The target is a polymerase beta nucleotidyltransferase domain-containing protein from Bacteroidota, possibly just one domain of it. Its site combines a helical surface rich in aromatic side chains with a neighbouring strand and loop.

Target sequence: MQLLQTHINQLTQACRAHQVEELYAFGSILTDKFTDESDVDLIVSIEANDPMDYAEHYFELKFEIERILDRGIDLLEAKAVKNPLFEKVVNQEKRVVYAKENKRVA

Starting minibinder, 94 residues: QLKRIIKELKKFVKLQAKYNGLDPKRFHISFDYDKNGEPDYLYYLLKYLKEKVKKNKKAAALVQKIINEAKKGKLTIEEYEKRLDEVIELIEKQ

Modelled complex:
Amino acid sequence: MQLLQTHINQLTQACRAHQVEELYAFGSILTDKFTDESDVDLIVSIEANDPMDYAEHYFELKFEIERILDRGIDLLEAKAVKNPLFEKVVNQEKRVVYAKENKRVA
Amino acid sequence: QLKRIIKELKKFVKLQAKYNGLDPKRFHISFDYDKNGEPDYLYYLLKYLKEKVKKNKKAAALVQKIINEAKKGKLTIEEYEKRLDEVIELIEKQ
């Protein structure tokens, strides 16, 4: 989690630039198993209804975060997790990195 | 640039299978188009790839074939990855 906090201003700006509703960290970065060789596992919800707009934001966000963190990331779309068991596990273990102002009240 | 997009398309499907509890080796890629207002994000990313390669008519047609096969539920992840590699090959010959 320290890695994300170190770059939080750049991550926040990237999220705003790409219509991110919410960005979460999960997986090894939240544990003592995280290493300098670990990929960073992130969950995103992007606010876009047009296919081209969504895809552009998804790819550009992913590439920008990889540049900010200087390492690979796994970027999972939150709305693509449909299995209730896995959705519950992900929701219990995730930590917020960015939330659009209206979403922080929830 | 294009290779990064294709790498991410391969990873996206594997991440979806993983976080839905599905074995990637047994999983067949399929779409549910925007039923009940829910988007199909893999479809969105594939349409983006088709637009990026639109100047190479053979590559664009191959991406459309991937889309059509995924609609029918006929692609394994292995076949999907092979077809994406073929897109790279077609572009690199240009």

Binder helix 1 runs from target Phe59 and Phe63, past the strand at Asp74, to the loop around Lys82. Binder helix 2 mainly covers the target from Pro51 to Phe59. All structures and binding outcomes here are computed by a model, not measured. Each step alters the incumbent, the best design so far.

## Step 1: G37E

Does G37E improve binding over the incumbent?

Prediction: No, binding is on a par. This binder loop position makes no lasting target contact as glycine or glutamate, which probably explains its tolerance. The starting design stays.

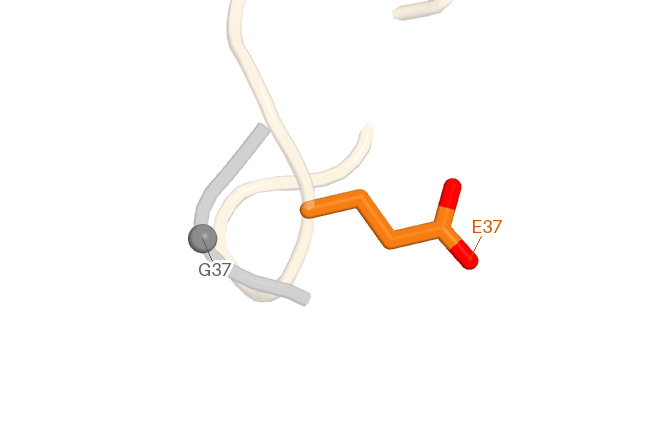
G37E, with no target residue near enough to draw; close-ups show old side chains in gray, new ones in orange and target residues in blue. Only one of the repeated predictions is pictured each time, with dashes for its possible hydrogen bonds; only those that persist from model to model count as bonds in the text.

## Step 2: E8S, L45H, E51D

Do E8S, L45H and E51D weaken or strengthen binding?

Prediction: They weaken it. In helix 1, Ser8 gives up a salt bridge to target Lys62 and contact with Phe63. In helix 2, His45 loses target Ala55 but hydrogen-bonds to Glu77, while Asp51 still touches Met52. Binder Phe12 also leaves target Tyr58. A polar histidine may sit poorly among the target's rings, but its effect is not isolated.

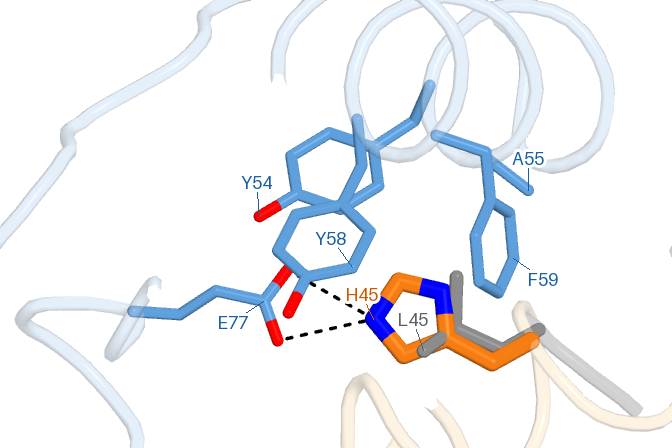
L45H beside target Tyr54, Ala55, Tyr58, Phe59 and Glu77.

## Step 3: Y19E

Where does Y19E land relative to the incumbent?

Prediction: Below it. Tyr19 in helix 1 rests against target Phe26 and Leu76. Glutamate instead meets target Val81 and Phe86 and hydrogen-bonds to the loop at Lys82 and Asn83. Those bonds apparently cannot replace a ring covering hydrophobic surface.

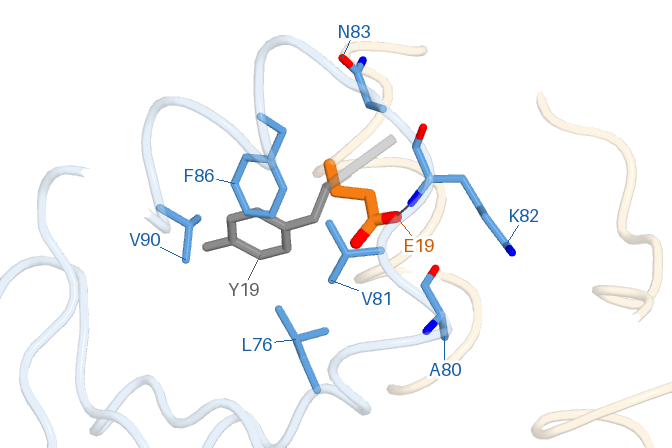
Y19E with target Leu76, Val81, Lys82, Asn83 and Phe86.

## Step 4: Y44K

Does Y44K bind better than the incumbent?

Prediction: No, about the same. Tyrosine and lysine at this helix 2 position both lie against target Pro51 and Tyr54, so lysine's long carbon chain seems an adequate substitute for the ring. The change is not kept.

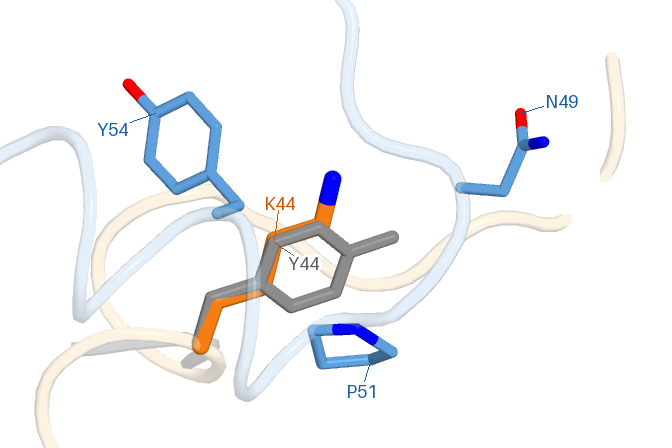
Y44K near target Asn49, Pro51 and Tyr54.

## Step 5: N20Y

Does N20Y weaken or strengthen binding?

Prediction: It weakens it. Asn20 in helix 1 hydrogen-bonds to the backbone of target Ala80, Lys82 and Asn83. Tyrosine leans on Lys82 and, of the hydrogen bonds, retains only one from its own backbone to Asn83. Binder Tyr19 gains target Phe86, but the small amide's fit to the loop likely matters more.

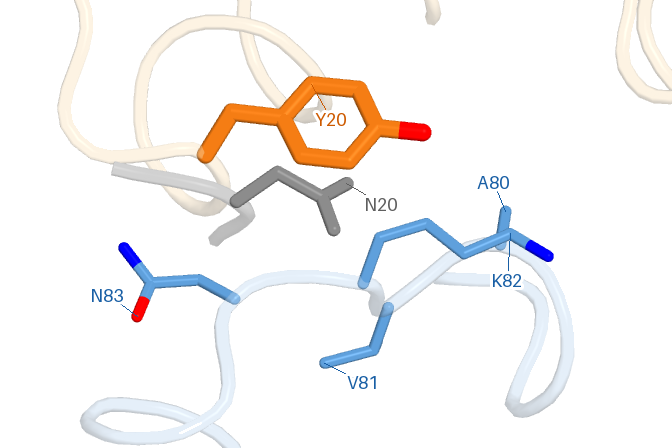
N20Y beside target Ala80, Val81, Lys82 and Asn83.

## Step 6: E38I, Y41W, L45E

Where does the variant with E38I, Y41W and L45E land?

Prediction: Far below the incumbent. Glu45 keeps target Phe59 but loses Tyr54, Ala55 and Tyr58, and approaches the like-charged Glu77. Trp41 trades target Tyr54 and Lys79 for Ala80, and binder Tyr44 also loses Tyr54. Loop position 38 has no stable contact either way. Charge in a hydrophobic patch is a plausible cause, though the changes cannot be separated.

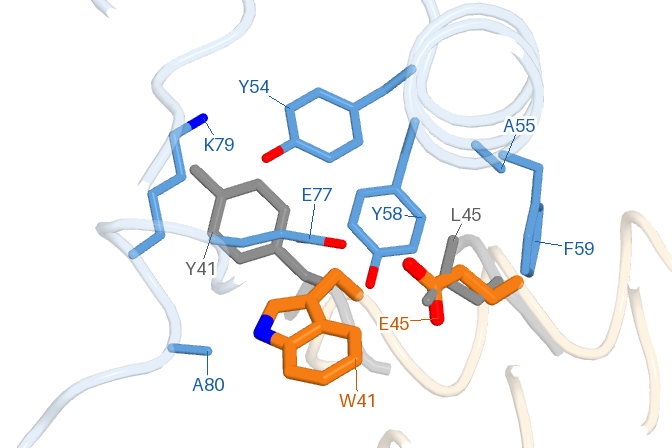
L45E and Y41W with target Tyr54, Tyr58, Phe59, Glu77, Lys79 and Ala80.

## Step 7: Y48K

Does Y48K improve on the incumbent?

Prediction: No, binding declines. Like the helix 2 tyrosine it replaces, lysine touches target Met52, Ala55, Glu56 and Phe59, and it adds a salt bridge to Glu56. The contacts alone do not explain the decline; perhaps a broad ring covers this surface better.

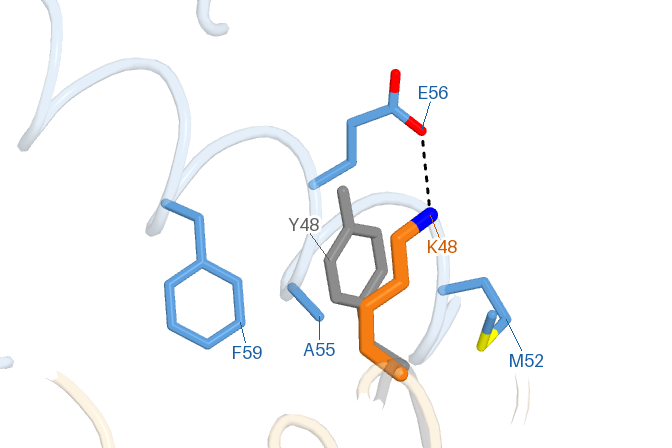
Y48K against target Met52, Ala55, Glu56 and Phe59.

## Step 8: E8A

Does E8A weaken or strengthen binding?

Prediction: It strengthens it, and E8A joins the incumbent. Alanine in helix 1 still touches target Phe59 and Lys62, while giving up Phe63 and the Lys62 salt bridge. It also removes a negative charge near target Glu66, and binder Lys11 no longer sits close to Lys62. Relief from repulsion may outweigh the lost contacts.

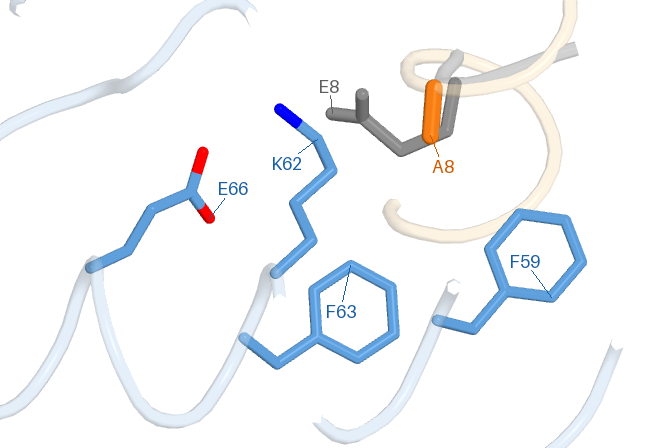
E8A with target Phe59, Lys62, Phe63 and Glu66.

## Step 9: D34Q

Where does D34Q stand against the incumbent?

Prediction: On par. Asp34, in a binder loop, has no lasting target contact, and glutamine only grazes target Lys82, apparently too lightly to matter. The change is not kept.

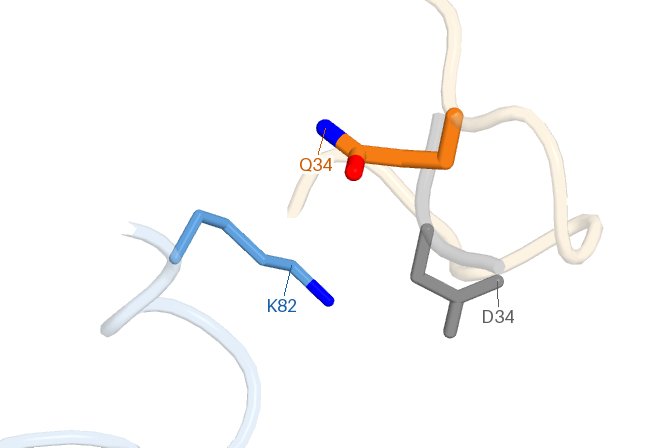
D34Q near target Lys82.

## Step 10: R4Q, L9R, Y33W

Do R4Q, L9R and Y33W improve binding?

Prediction: No, binding declines sharply. In the incumbent's helix 1, Arg4 touches target Phe63 and pairs with Glu66, while Leu9 touches target Phe59. Loop residue Tyr33 has no regular partner. The variant cannot be placed reliably on the target, so its contacts are unknown. Losing the salt bridge or charging a hydrophobic position could each contribute.

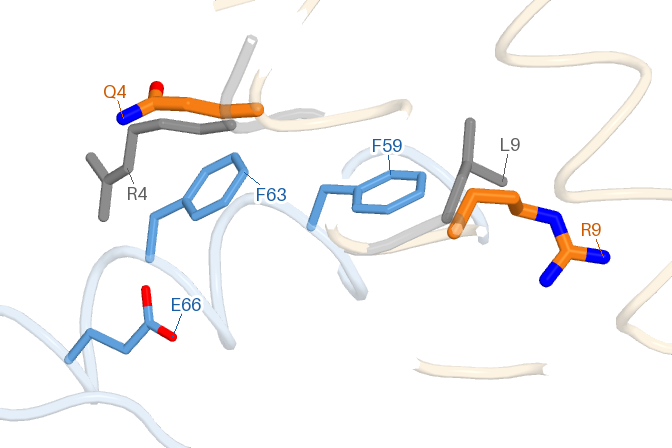
R4Q and L9R with target Phe59, Phe63 and Glu66.

## Step 11: L45A

Does L45A weaken or strengthen binding?

Prediction: It weakens it greatly. Leu45 spans target Tyr54, Ala55, Tyr58 and Phe59, whereas alanine reaches only Phe59. Binder Tyr44 and Glu51 also lose target Tyr54 and Met52, respectively. New contacts, from binder Asp32 to target Lys82 and binder Lys47 to Met52, do not compensate. This lone change suggests that position 45 needs hydrophobic bulk, consistent with the histidine and glutamate variants.

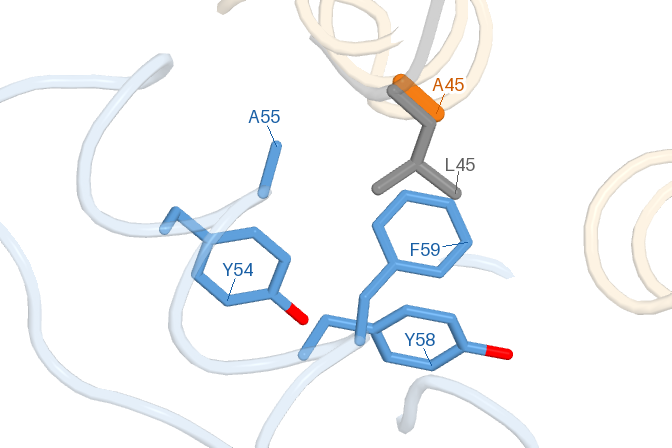
L45A among target Tyr54, Ala55, Tyr58 and Phe59.

## Step 12: Q1K, I5F, Y48N

Where do Q1K, I5F and Y48N place the design?

Prediction: Below the incumbent. Asn48 hydrogen-bonds to target Glu56 but loses Met52, as does binder Glu51, and binder Tyr44 and Leu45 lose target Tyr54. Phe5 retains isoleucine's partners, target Phe59 and Phe63. Binder Lys1 and Lys52 gain salt bridges to target Glu60 and Glu56, respectively. Poorer helix 2 packing may outweigh these, although no single change can be blamed.

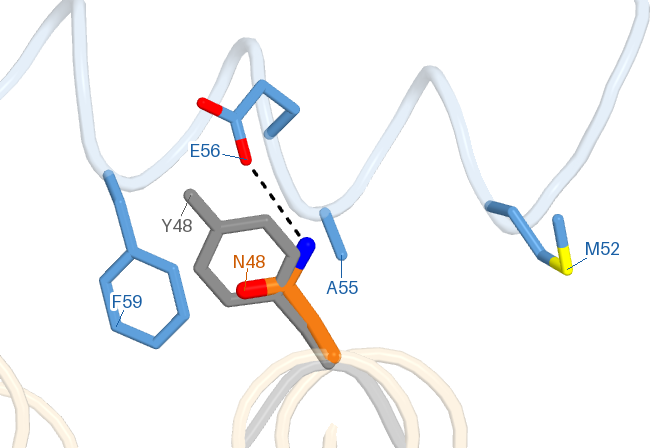
Y48N beside target Met52, Ala55, Glu56 and Phe59.

## Step 13: I5V, Y19D, Y33E

Is binding better with I5V, Y19D and Y33E?

Prediction: No, it declines. Asp19 leaves target Phe26 and Leu76 for the loop around Lys82, where binder Asn20 loses its side-chain hydrogen bonds. Binder Leu15 picks up Leu76, Val5 keeps target Phe59 and Phe63, and position 33 stays off the interface. The resemblance to Y19E points to position 19 without proving it.

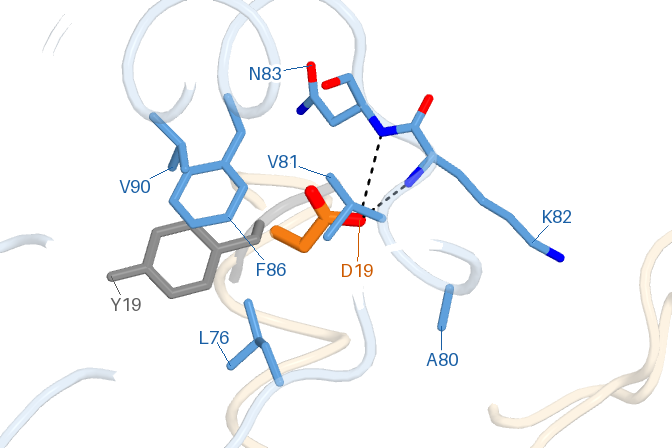
Y19D with target Leu76, Val81, Lys82, Asn83 and Phe86.

## Step 14: I5A, K11R, L15R

Do I5A, K11R and L15R weaken or strengthen binding?

Prediction: They weaken it. Along helix 1, Ala5 keeps target Phe59 but loses Phe63. Arg11 preserves the salt bridge to target Asp74, and Arg15 adds bridges to Asp41 and Asp74 where leucine simply touched Asp74. Charge pairs compete with water, so they may not repay the lost hydrophobic packing.

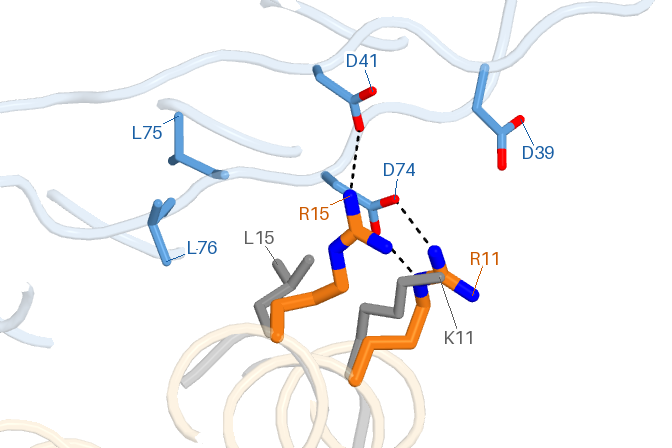
L15R and K11R near target Asp39, Asp41, Asp74 and Leu76.

## Step 15: K11E, Q16V, D34E

Where does the variant with K11E, Q16V and D34E land?

Prediction: Above the incumbent, and all three changes carry forward. Reversing the charge at binder position 11 moves its salt bridge from target Asp74 to Lys62, although Asp74 remains nearby as a like charge. Val16 brushes target Leu76 as well as the Ala80 that glutamine grazed, and binder Asn20 gains target Val81. Position 34 still lacks a stable contact. Either the new pairing or the extra packing could help; neither is isolated.

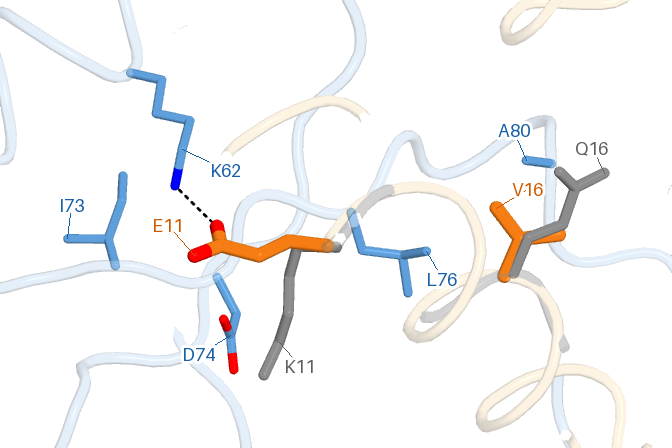
K11E and Q16V with target Lys62, Asp74, Leu76 and Ala80.

## Step 16: S30A, G37E, Y80F

Do S30A, G37E and Y80F improve on the incumbent?

Prediction: No, binding is on a par. Binder loop positions 30 and 37 and helix 4 position 80 make no lasting target contact before or after. Binder Glu11 comes near the like-charged target Glu66 without evident cost. The incumbent stays.

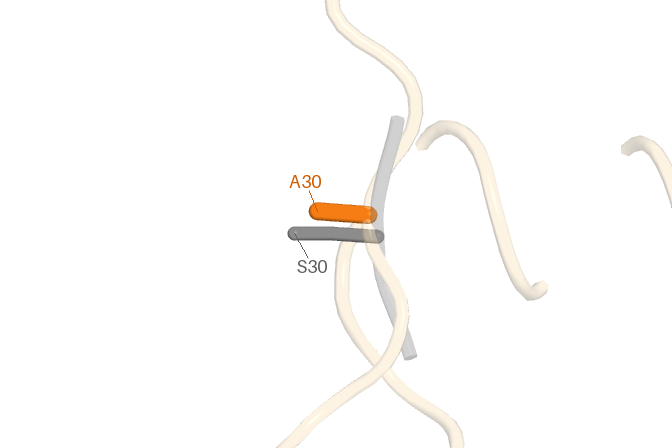
S30A, with no target residue near enough to draw.

## What the predictions favor

The best design carries E8A, K11E, Q16V and D34E. It is predicted to bind better than the start, with a confidently modelled interface.

Final sequence: QLKRIIKALKEFVKLVAKYNGLDPKRFHISFDYEKNGEPDYLYYLLKYLKEKVKKNKKAAALVQKIINEAKKGKLTIEEYEKRLDEVIELIEKQ

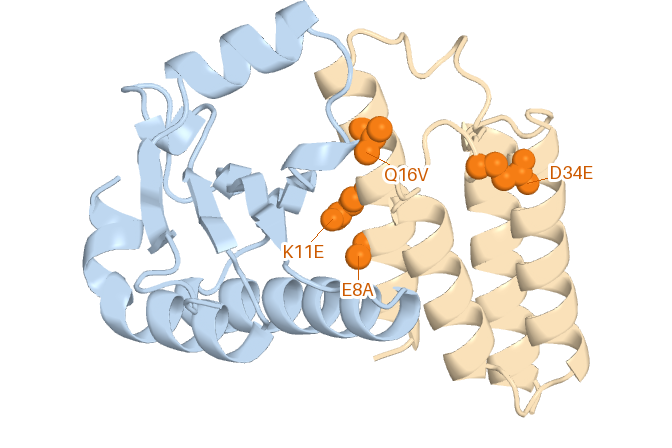
The final complex, with the target pale blue, the binder pale orange and side chains that differ from the start as orange spheres.

On binder helix 2, the predictions favor hydrophobic cover for the target's aromatic surface. Leu45, against target Tyr54, Ala55, Tyr58 and Phe59, is the clearest requirement. Binder position 48 prefers tyrosine, whereas position 44 also accepts lysine. Binder Tyr41 adds packing but is never changed alone.

On helix 1, they favor aromatic Tyr19 against target Phe26, Leu76 and Val90, and the small amide of Asn20 against the target loop's backbone. Near target Lys62, they favor alanine over glutamate at binder position 8 and, as part of a combination, glutamate at 11. Binder Arg4, Ile5 and Leu9 cover the area around target Phe59 and Phe63, though the evidence for keeping them comes from grouped changes.

The predictions argue against shrinking or charging binder Leu45, making position 19 acidic, putting a bulky ring at 20, or trading packing for extra salt bridges. Changes confined to positions away from the interface make little predicted difference.